The target is the DNA-binding transcriptional regulator BolA from Rhodospirillales, possibly a single domain of it.

Target sequence: MQVRKSLEKKLKNAFQPTWFQVLNESNMHNVPPNSESHFKVIVVSAAFNKKSRIERHQMINAILKEELEGSIHALSIQAHTIEEWSQRSGKIIGSPNCVGK

Starting nanobody, numbered sequentially along the chain: QVQLVESGGGLVQPGGSLRLSCAASGSDFSTTNKGWYRQAPGKQRELVAHIGIFDVTIYADSVKGRFTISRDNAKNTVYLQMNSLKPEDTAVYYCNEVKYFDIDTRTPVDDEDTSWGQGTQVTVSS

Co-folded model of the target and the binder:
């Protein structure tokens, strides 16, 4: 819980996200119970506008450097712009239906 | 020893414009959040504009569309362009630098790394 809260605070402060989620995935790995060593982060922010996927990962890694050098063994990153995230809600994601609405 | 020095305040007529500047020294400028706050007599200090380390901006509802925050990392300077000024914008404006900003309360997280300028007076009057 302490590592998760630190990640949440740092991501919120650095990226001012419209939406984000920090998931402790340590239970999916061979680690002691209550470990905080494996995380997935999802961050939706205007900070990623005109940034490549690599640049977005670098931005998040830099913000979380202390945790990645310490307690976190693995970090999975999903970094989206607000527009990209809106498109994932199903309005314009994928091929259009045959019926033009 | 971070020092923040505001400038650009003054007296202006309603509808006019001002550009505030905040020069920082002793700061790790590019890795901290910046903001402009204001305090009118008898009122609490309130957020006017915020710019994050990756340039995400947040504005008070009362100034949206009229004010623009920006920064120049090469000059260690934060700006507030204020257009279409109204008498209710009259206040002392403070520049702020902080490592952590609480987006939910729209306030800096008060700790050892929070820095404030001395303020610059903006007066909007006929």
């Amino acid at each position: 819980m302490q590592v998760r809260k630190s990640l949440e605070k740092k991501l919120k402060n650095a990226f001012q996200p419209t939406w984000f989620q920090v998931l402790n995935e340590s239970n999916m790995h061979n680690v002691p119970p209550n470990s905080e060593s494996h995380f997935k982060v999802i961050v939706v922010s205007a900070a990623f506008n005109k940034k490549s996927r690599i640049e977005r990962h670098q931005m998040i890694n830099a913000i979380l450097k202390e945790e990645l050098e310490g307690s976190i063994h693995a970090l999975s990153i999903q970094a989206h712009t607000i527009e990209e995230w809106s498109q994932r809600s199903g309005k314009i994601i994928g091929s259009p239906n045959c019926v033009g609405k | 020893q971070v020092q923040l020095v505001e400038s650009g305040g003054g007296l202006v007529q309603p509808g006019g414009s001002l550009r505030l500047s905040c020069a920082a020294s002793g700061s790790d400028f590019s890795t901290t959040n910046k903001g402009w706050y204001r305090q009118a007599p008898g009122k609490q200090r309130e957020l006017v504009a915020h710019i994050g380390i990756f340039d995400v901006t947040i504005y008070a509802d009362s100034v949206k569309g009229r004010f623009t925050i920006s920064r120049d990392n090469a000059k260690n300077t934060v700006y507030l362009q204020m257009n279409s000024l109204k008498p209710e914008d009259t206040a002392v404006y403070y520049c702020n630098e902080v490592k952590y900003f609480d987006i939910d309360t729209r306030t800096p997280v008060d700790d050892e790394d929070t820095s404030w300028g001395q303020g610059t007076q903006v007066t909007v009057s006929s």

All structures and binding effects here are predictions from computer-generated interfaces, not measurements.

## Design 1

Predicted binding for Ile53Val + Tyr100Asn + Asp104Ser + Pro108Val is weaker than for the starting design. In the binder's CDR3, Tyr100 lies against target Lys9 and Asn13, whereas the smaller asparagine makes only a backbone hydrogen bond with Asn13. Ser104 cannot keep the salt bridge to target Lys12, and as the binder shifts, its Ile103 leaves that lysine too. These losses probably outweigh the closer fit of Val53 against target Ala14. Position 108 makes no lasting contact either way.

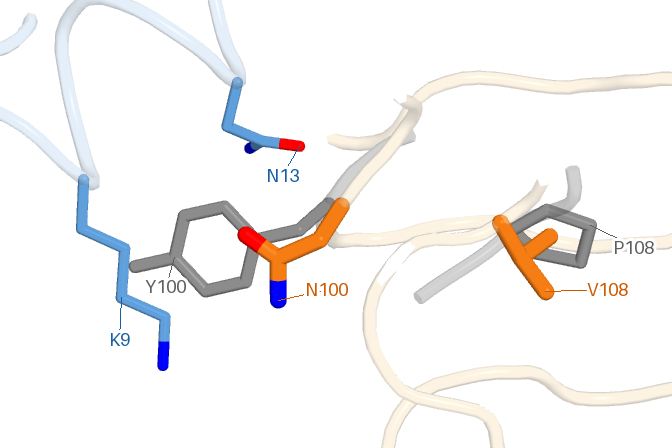
Tyr100Asn and Pro108Val near target Lys9 and Asn13, with the old binder laid onto the new pose; old side chains are gray, new ones orange and target residues blue. The close-ups each come from a single predicted structure, whose polar contacts are dashed; the description keeps to bonds found in a majority of the models.

## Design 2

Ile58Leu + Ile103Pro + Asp104Ser is classed as lowering predicted affinity. Beforehand, binder Ile58 in CDR2 and Ile103 in CDR3 both rest on target Gln16, while Ile103 and Asp104 engage target Lys12. The variant cannot be placed reliably, so its contacts are unknown. Serine again removes a negative charge, and proline may distort the loop.

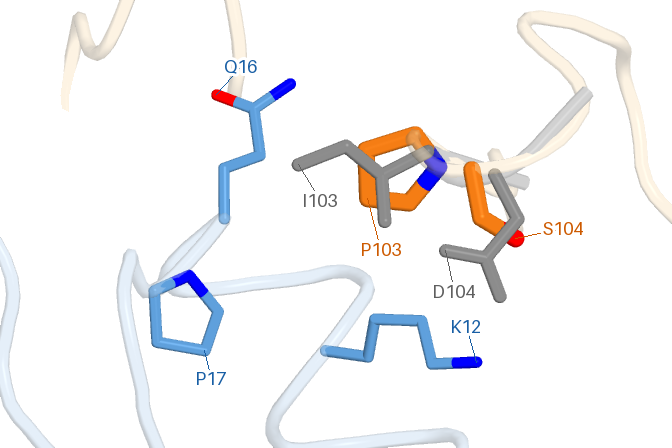
Ile103Pro and Asp104Ser with target Lys12, Gln16 and Pro17.

## Design 3

For Asp28Thr + Asn33Arg, both in CDR1, the computed verdict is strongly unfavorable. Binder Asp28 has no stable target contact, and Asn33 only grazes target Asn13 and Gln16. No dependable pose emerges for the variant. A long, positive arginine may fit poorly near this lysine-rich helix, but the two replacements are not tested separately.

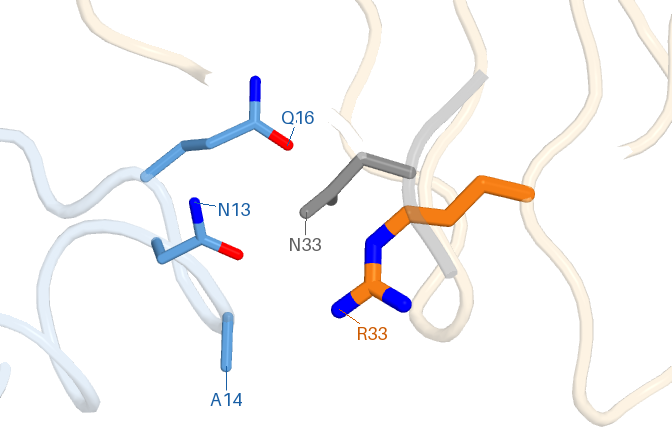
Asn33Arg with target Asn13, Ala14 and Gln16.

## Design 4

Under His50Phe + Val109Glu, predicted affinity goes up. Binder His50 in CDR2 only brushes target Gln16, whereas phenylalanine packs against it. In CDR3, Val109 has no lasting partner, but glutamate forms a salt bridge with target Lys9. Either gain could explain the result. Both replacements are carried forward in the best design so far.

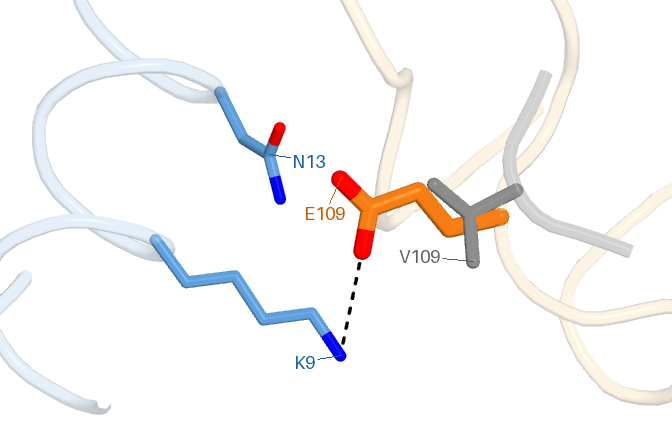
Val109Glu with target Lys9 and Asn13.

## Design 5

Phe54Trp + Ile58Gln + Tyr100Phe brings a large predicted loss of affinity. Binder Phe54 in CDR2 sits in a hydrophobic patch formed by target Ala14, Phe15, Ala47, Met59 and Ile63. Tryptophan loses Ala14 and Ile63, suggesting that the larger ring seats less well, and nearby binder Val56 comes off target Gln16.

Phe100 keeps the tyrosine's packing, and position 58 only skims Gln16 before and after. New hydrogen bonds from binder Asn33 and Lys99 to target Asn13 apparently do not compensate.

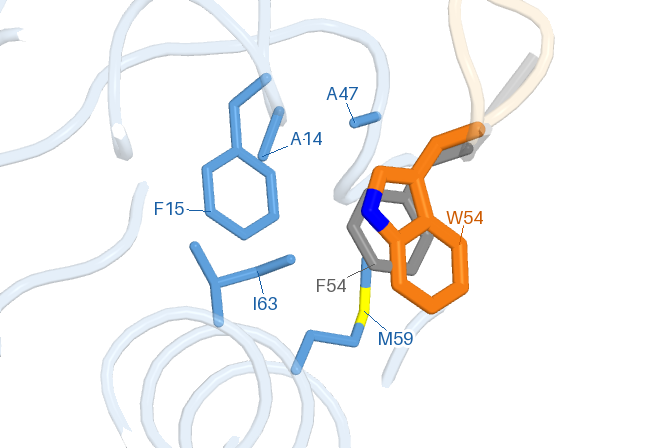
Phe54Trp with target Ala14, Phe15, Ala47, Met59 and Ile63.

## Design 6

Predicted binding for Phe101Trp + Ile103Val + Thr107Ser is stronger than for the best design so far. All three lie in CDR3. Binder Phe101 makes only glancing contact with target Asn13, while the broader tryptophan ring rests on target Gln16. Val103 preserves the packing on target Lys12 and Gln16, and position 107 stays out of steady contact. The tryptophan is the likeliest contributor, though it is not isolated. All three are kept.

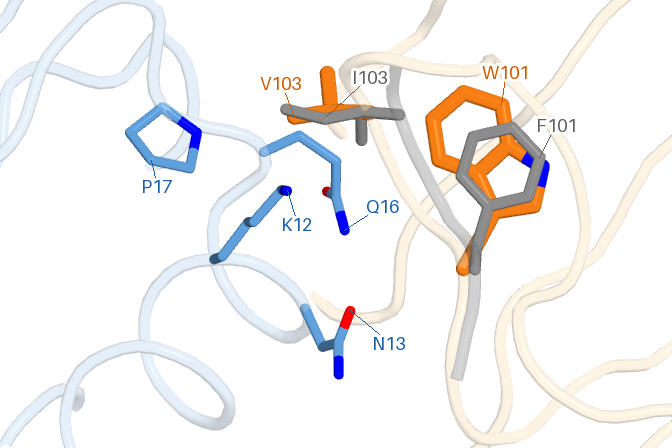
Ile103Val and Phe101Trp with target Lys12, Asn13, Gln16 and Pro17, the old binder laid onto the new pose.

## Design 7

Asp102Phe is classed as sharply reducing predicted affinity. Binder Asp102 in CDR3 forms a salt bridge with target Lys12. Phenylalanine gives this up for a faint contact with target Asn13, and binder Val103 loses its hold on target Gln16. Because the replacement is made alone, the loss belongs to this position. The aspartate probably both pairs with the lysine and helps position the loop.

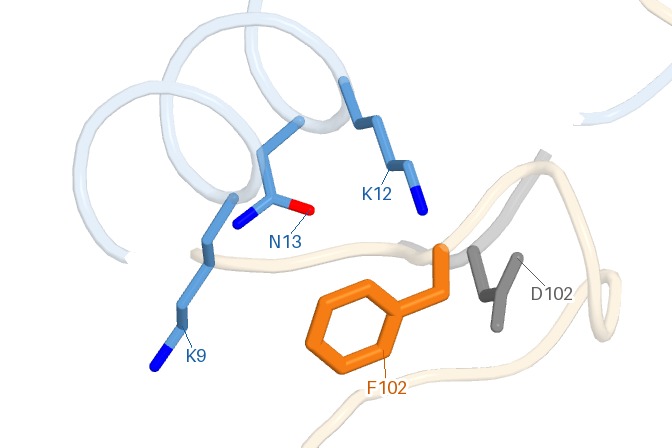
Asp102Phe with target Lys9, Lys12 and Asn13.

## Design 8

For Gly52Ser + Ile58Thr + Arg106Tyr, the modelled verdict is strongly unfavorable. In the binder's CDR2, Gly52 lies at the edge of target Gln16 and Ile58 packs against it, while Arg106 in CDR3 has no steady partner. The variant's placement is uncertain. Serine might crowd the space left by glycine, and threonine offers less nonpolar surface than isoleucine.

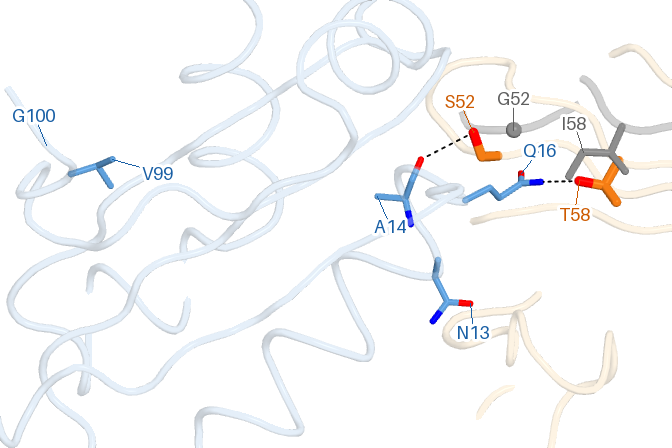
Gly52Ser and Ile58Thr with target Asn13, Ala14, Gln16, Val99 and Gly100.

## Design 9

Under Val56Ile + Tyr100Asp + Asp102Val + Asp104Ile, predicted affinity drops steeply. Binder Ile56 retains the valine's contacts with target Gln16, Ala46 and Ala47, so the damage more likely lies in CDR3. Both salt bridges to target Lys12 vanish, and Asp100, despite its charge, hardly reaches target Lys9 or Asn13, which the tyrosine covered.

The binder shifts, and its Val103 leaves Lys12 and Gln16. Hydrogen bonds gained by binder Asn33 and Trp101 to the target backbone do not rescue the design.

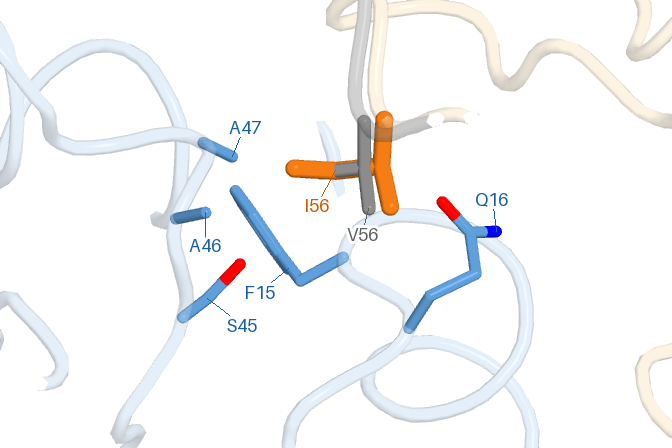
Val56Ile with target Phe15, Gln16, Ser45, Ala46 and Ala47.

## Design 10

Asn33Arg + Val103Phe gives a large predicted loss. Binder Asn33 lightly touches target Asn13 and Gln16, and Val103 fits against target Lys12 and Gln16. Both replacements add bulk, and the variant has no trustworthy pose. Arg33 has now appeared twice with this result, which casts suspicion on it without clearing the phenylalanine.

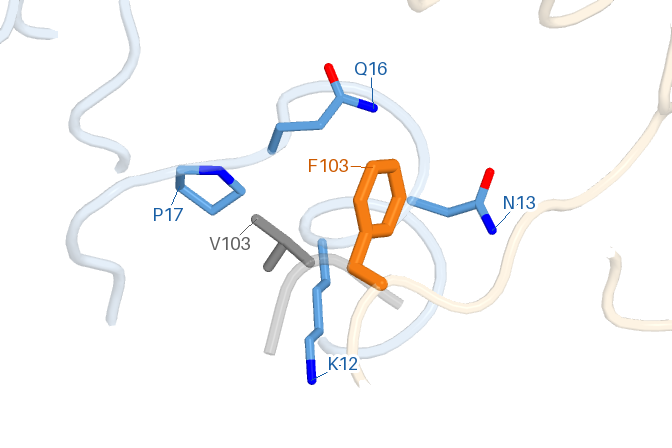
Val103Phe with target Lys12, Asn13, Gln16 and Pro17.

## Design 11

Predicted binding for Tyr59Gly is about level with the best design so far. Neither residue at this CDR2 position holds a contact with the target, which may explain why a whole aromatic ring can go with little effect. The replacement is not kept.

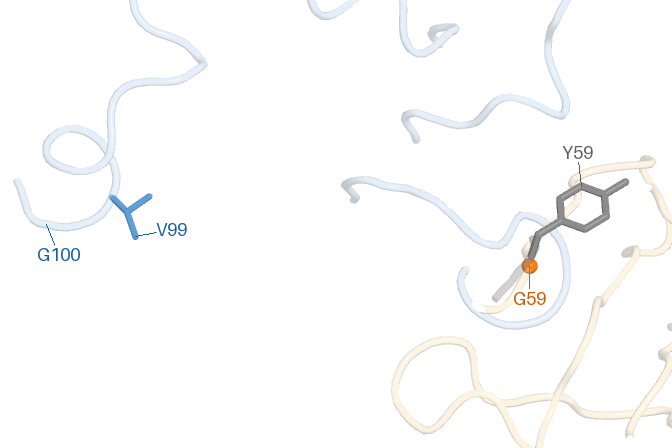
Tyr59Gly with target Val99 and Gly100.

## Design 12

Phe50Tyr + Phe54Arg + Val56Thr + Asp104Leu is classed as greatly reducing predicted affinity. Binder Phe50, Phe54 and Val56 provide nonpolar packing on target Gln16 and the hydrophobic patch, and Asp104 pairs with target Lys12. No reliable pose is found for the variant. Putting a charge at the patch while removing one beside the lysine plausibly mismatches both regions.

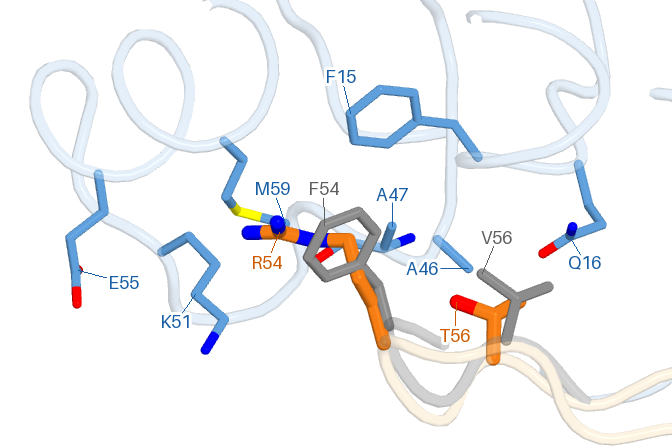
Phe54Arg and Val56Thr with target Phe15, Gln16, Ala46, Ala47, Lys51, Glu55 and Met59, the variant laid onto the earlier design's pose.

## Design 13

For Val98Pro, the computed verdict is favorable. Neither residue, at the base of the binder's CDR3, makes steady contact with the target, but binder Asn33 gains a hydrogen bond to the backbone of target Asn13. The effect therefore seems indirect: proline restricts the backbone and may hold the loop in a suitable shape. Pro98 is carried forward.

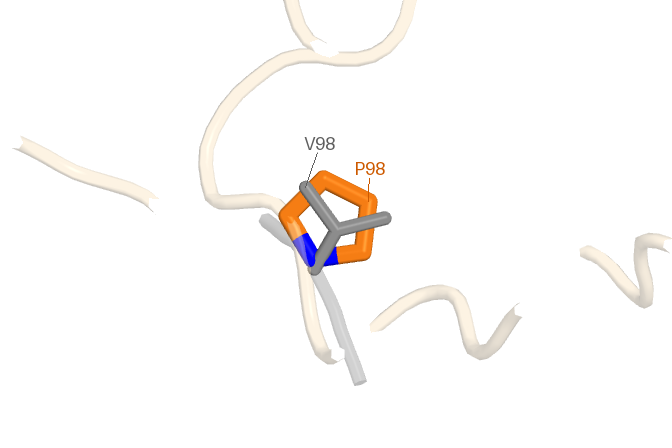
Val98Pro, with no target residue close enough to be drawn.

## Design 14

Under Asp28Thr + Phe50His + Asp55Gly + Thr57Ala, predicted affinity rises. The restored binder His50 now packs on target Gln16 as phenylalanine did. Positions 28, 55 and 57 have no lasting target contacts, and binder Ile53 loses its packing on target Ala14, so the contacts do not explain the gain. All four replacements are kept.

In hindsight, Thr28 is tolerable, pointing further toward Arg33 as the problem in design 3, and Phe50 is dispensable in this background.

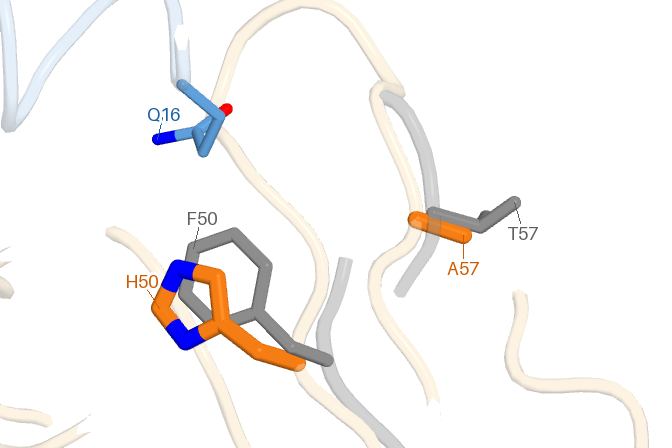
Phe50His and Thr57Ala with target Gln16.

## Design 15

Ile58Glu + Lys99Ser + Val103Ile + Glu109Asp produces a large predicted loss. Binder Glu109 both packs on and forms a salt bridge with target Lys9. Aspartate has the same charge but is one carbon shorter, and it loses both interactions, suggesting that reach matters.

Binder Glu58 and Ile103 still meet target Gln16, but Ile103 misses Lys12. Binder Ser99 and Tyr100 lose contact and packing, respectively, with target Asn13. Binder His50 and Trp101 stop packing on Gln16, although His50 and Val56 gain hydrogen bonds to it. With changes so widespread, no single replacement can be blamed.

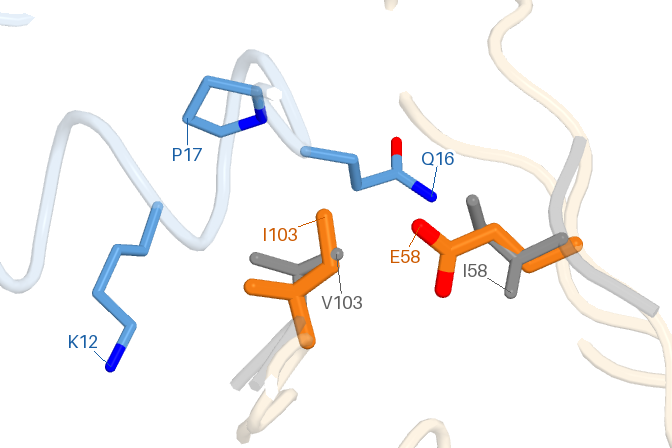
Val103Ile and Ile58Glu with target Lys12, Gln16 and Pro17.

## Design 16

Predicted binding for Asp104Asn + Glu109Asn is far weaker than for the best design so far. Both replacements turn a CDR3 carboxylate into a neutral amide. Binder Asn104 only grazes target Lys12, and Asn109 loses target Lys9. Asparagine nearly matches aspartate in shape, so the lost contact at position 104 points to charge, while position 109 loses both charge and length.

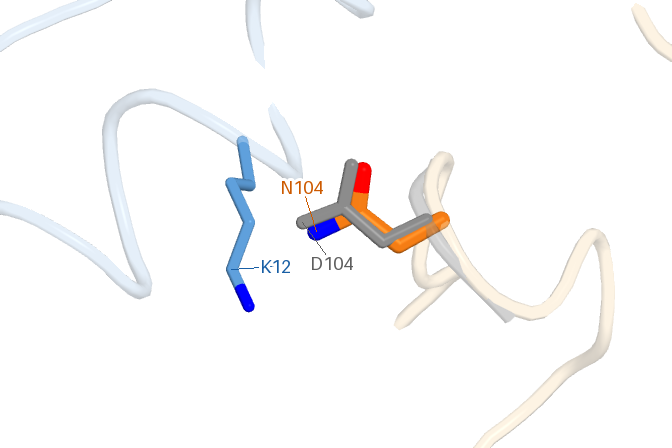
Asp104Asn with target Lys12.

## What the target wants

Design 14 is the best overall. It is predicted to bind far better than the starting nanobody, and its interface is modelled with confidence.

Final sequence: QVQLVESGGGLVQPGGSLRLSCAASGSTFSTTNKGWYRQAPGKQRELVAHIGIFGVAIYADSVKGRFTISRDNAKNTVYLQMNSLKPEDTAVYYCNEPKYWDVDTRSPEDDEDTSWGQGTQVTVSS

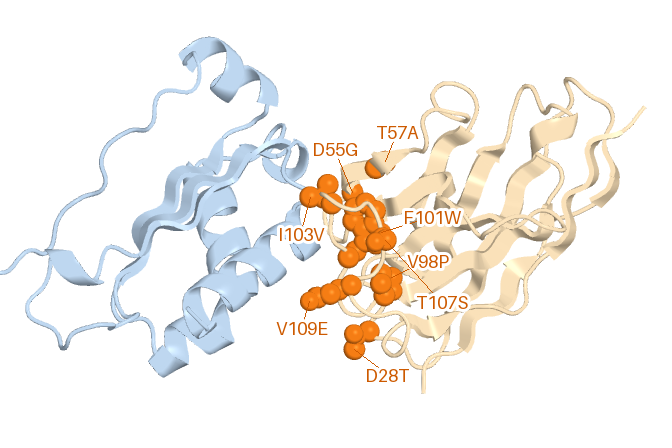
The whole final complex, with the target pale blue, the binder pale orange and side chains that differ from the start as orange spheres.

The predictions favor acidic binder residues facing the target's lysines: Asp102 and Asp104 for Lys12, and the longer Glu109 for Lys9. They also favor Phe54 in the hydrophobic patch around target Phe15, with compact Val56 against target Ala46 and Ala47.

Between these regions, target Gln16 is covered by binder His50, Val56, Ile58, Trp101 and Val103. An aromatic ring at binder position 100 packs on target Lys9 and Asn13, small polar Asn33 hydrogen-bonds to Asn13, and Pro98 appears to help indirectly.

The clearest change to avoid is replacing Asp102 with phenylalanine. Evidence from combined replacements also argues against neutralizing Asp104, shortening Glu109, removing the ring at 100, enlarging or charging position 54, and placing arginine at 33. Extra hydrogen bonds do not make up for lost packing and salt bridges in these models.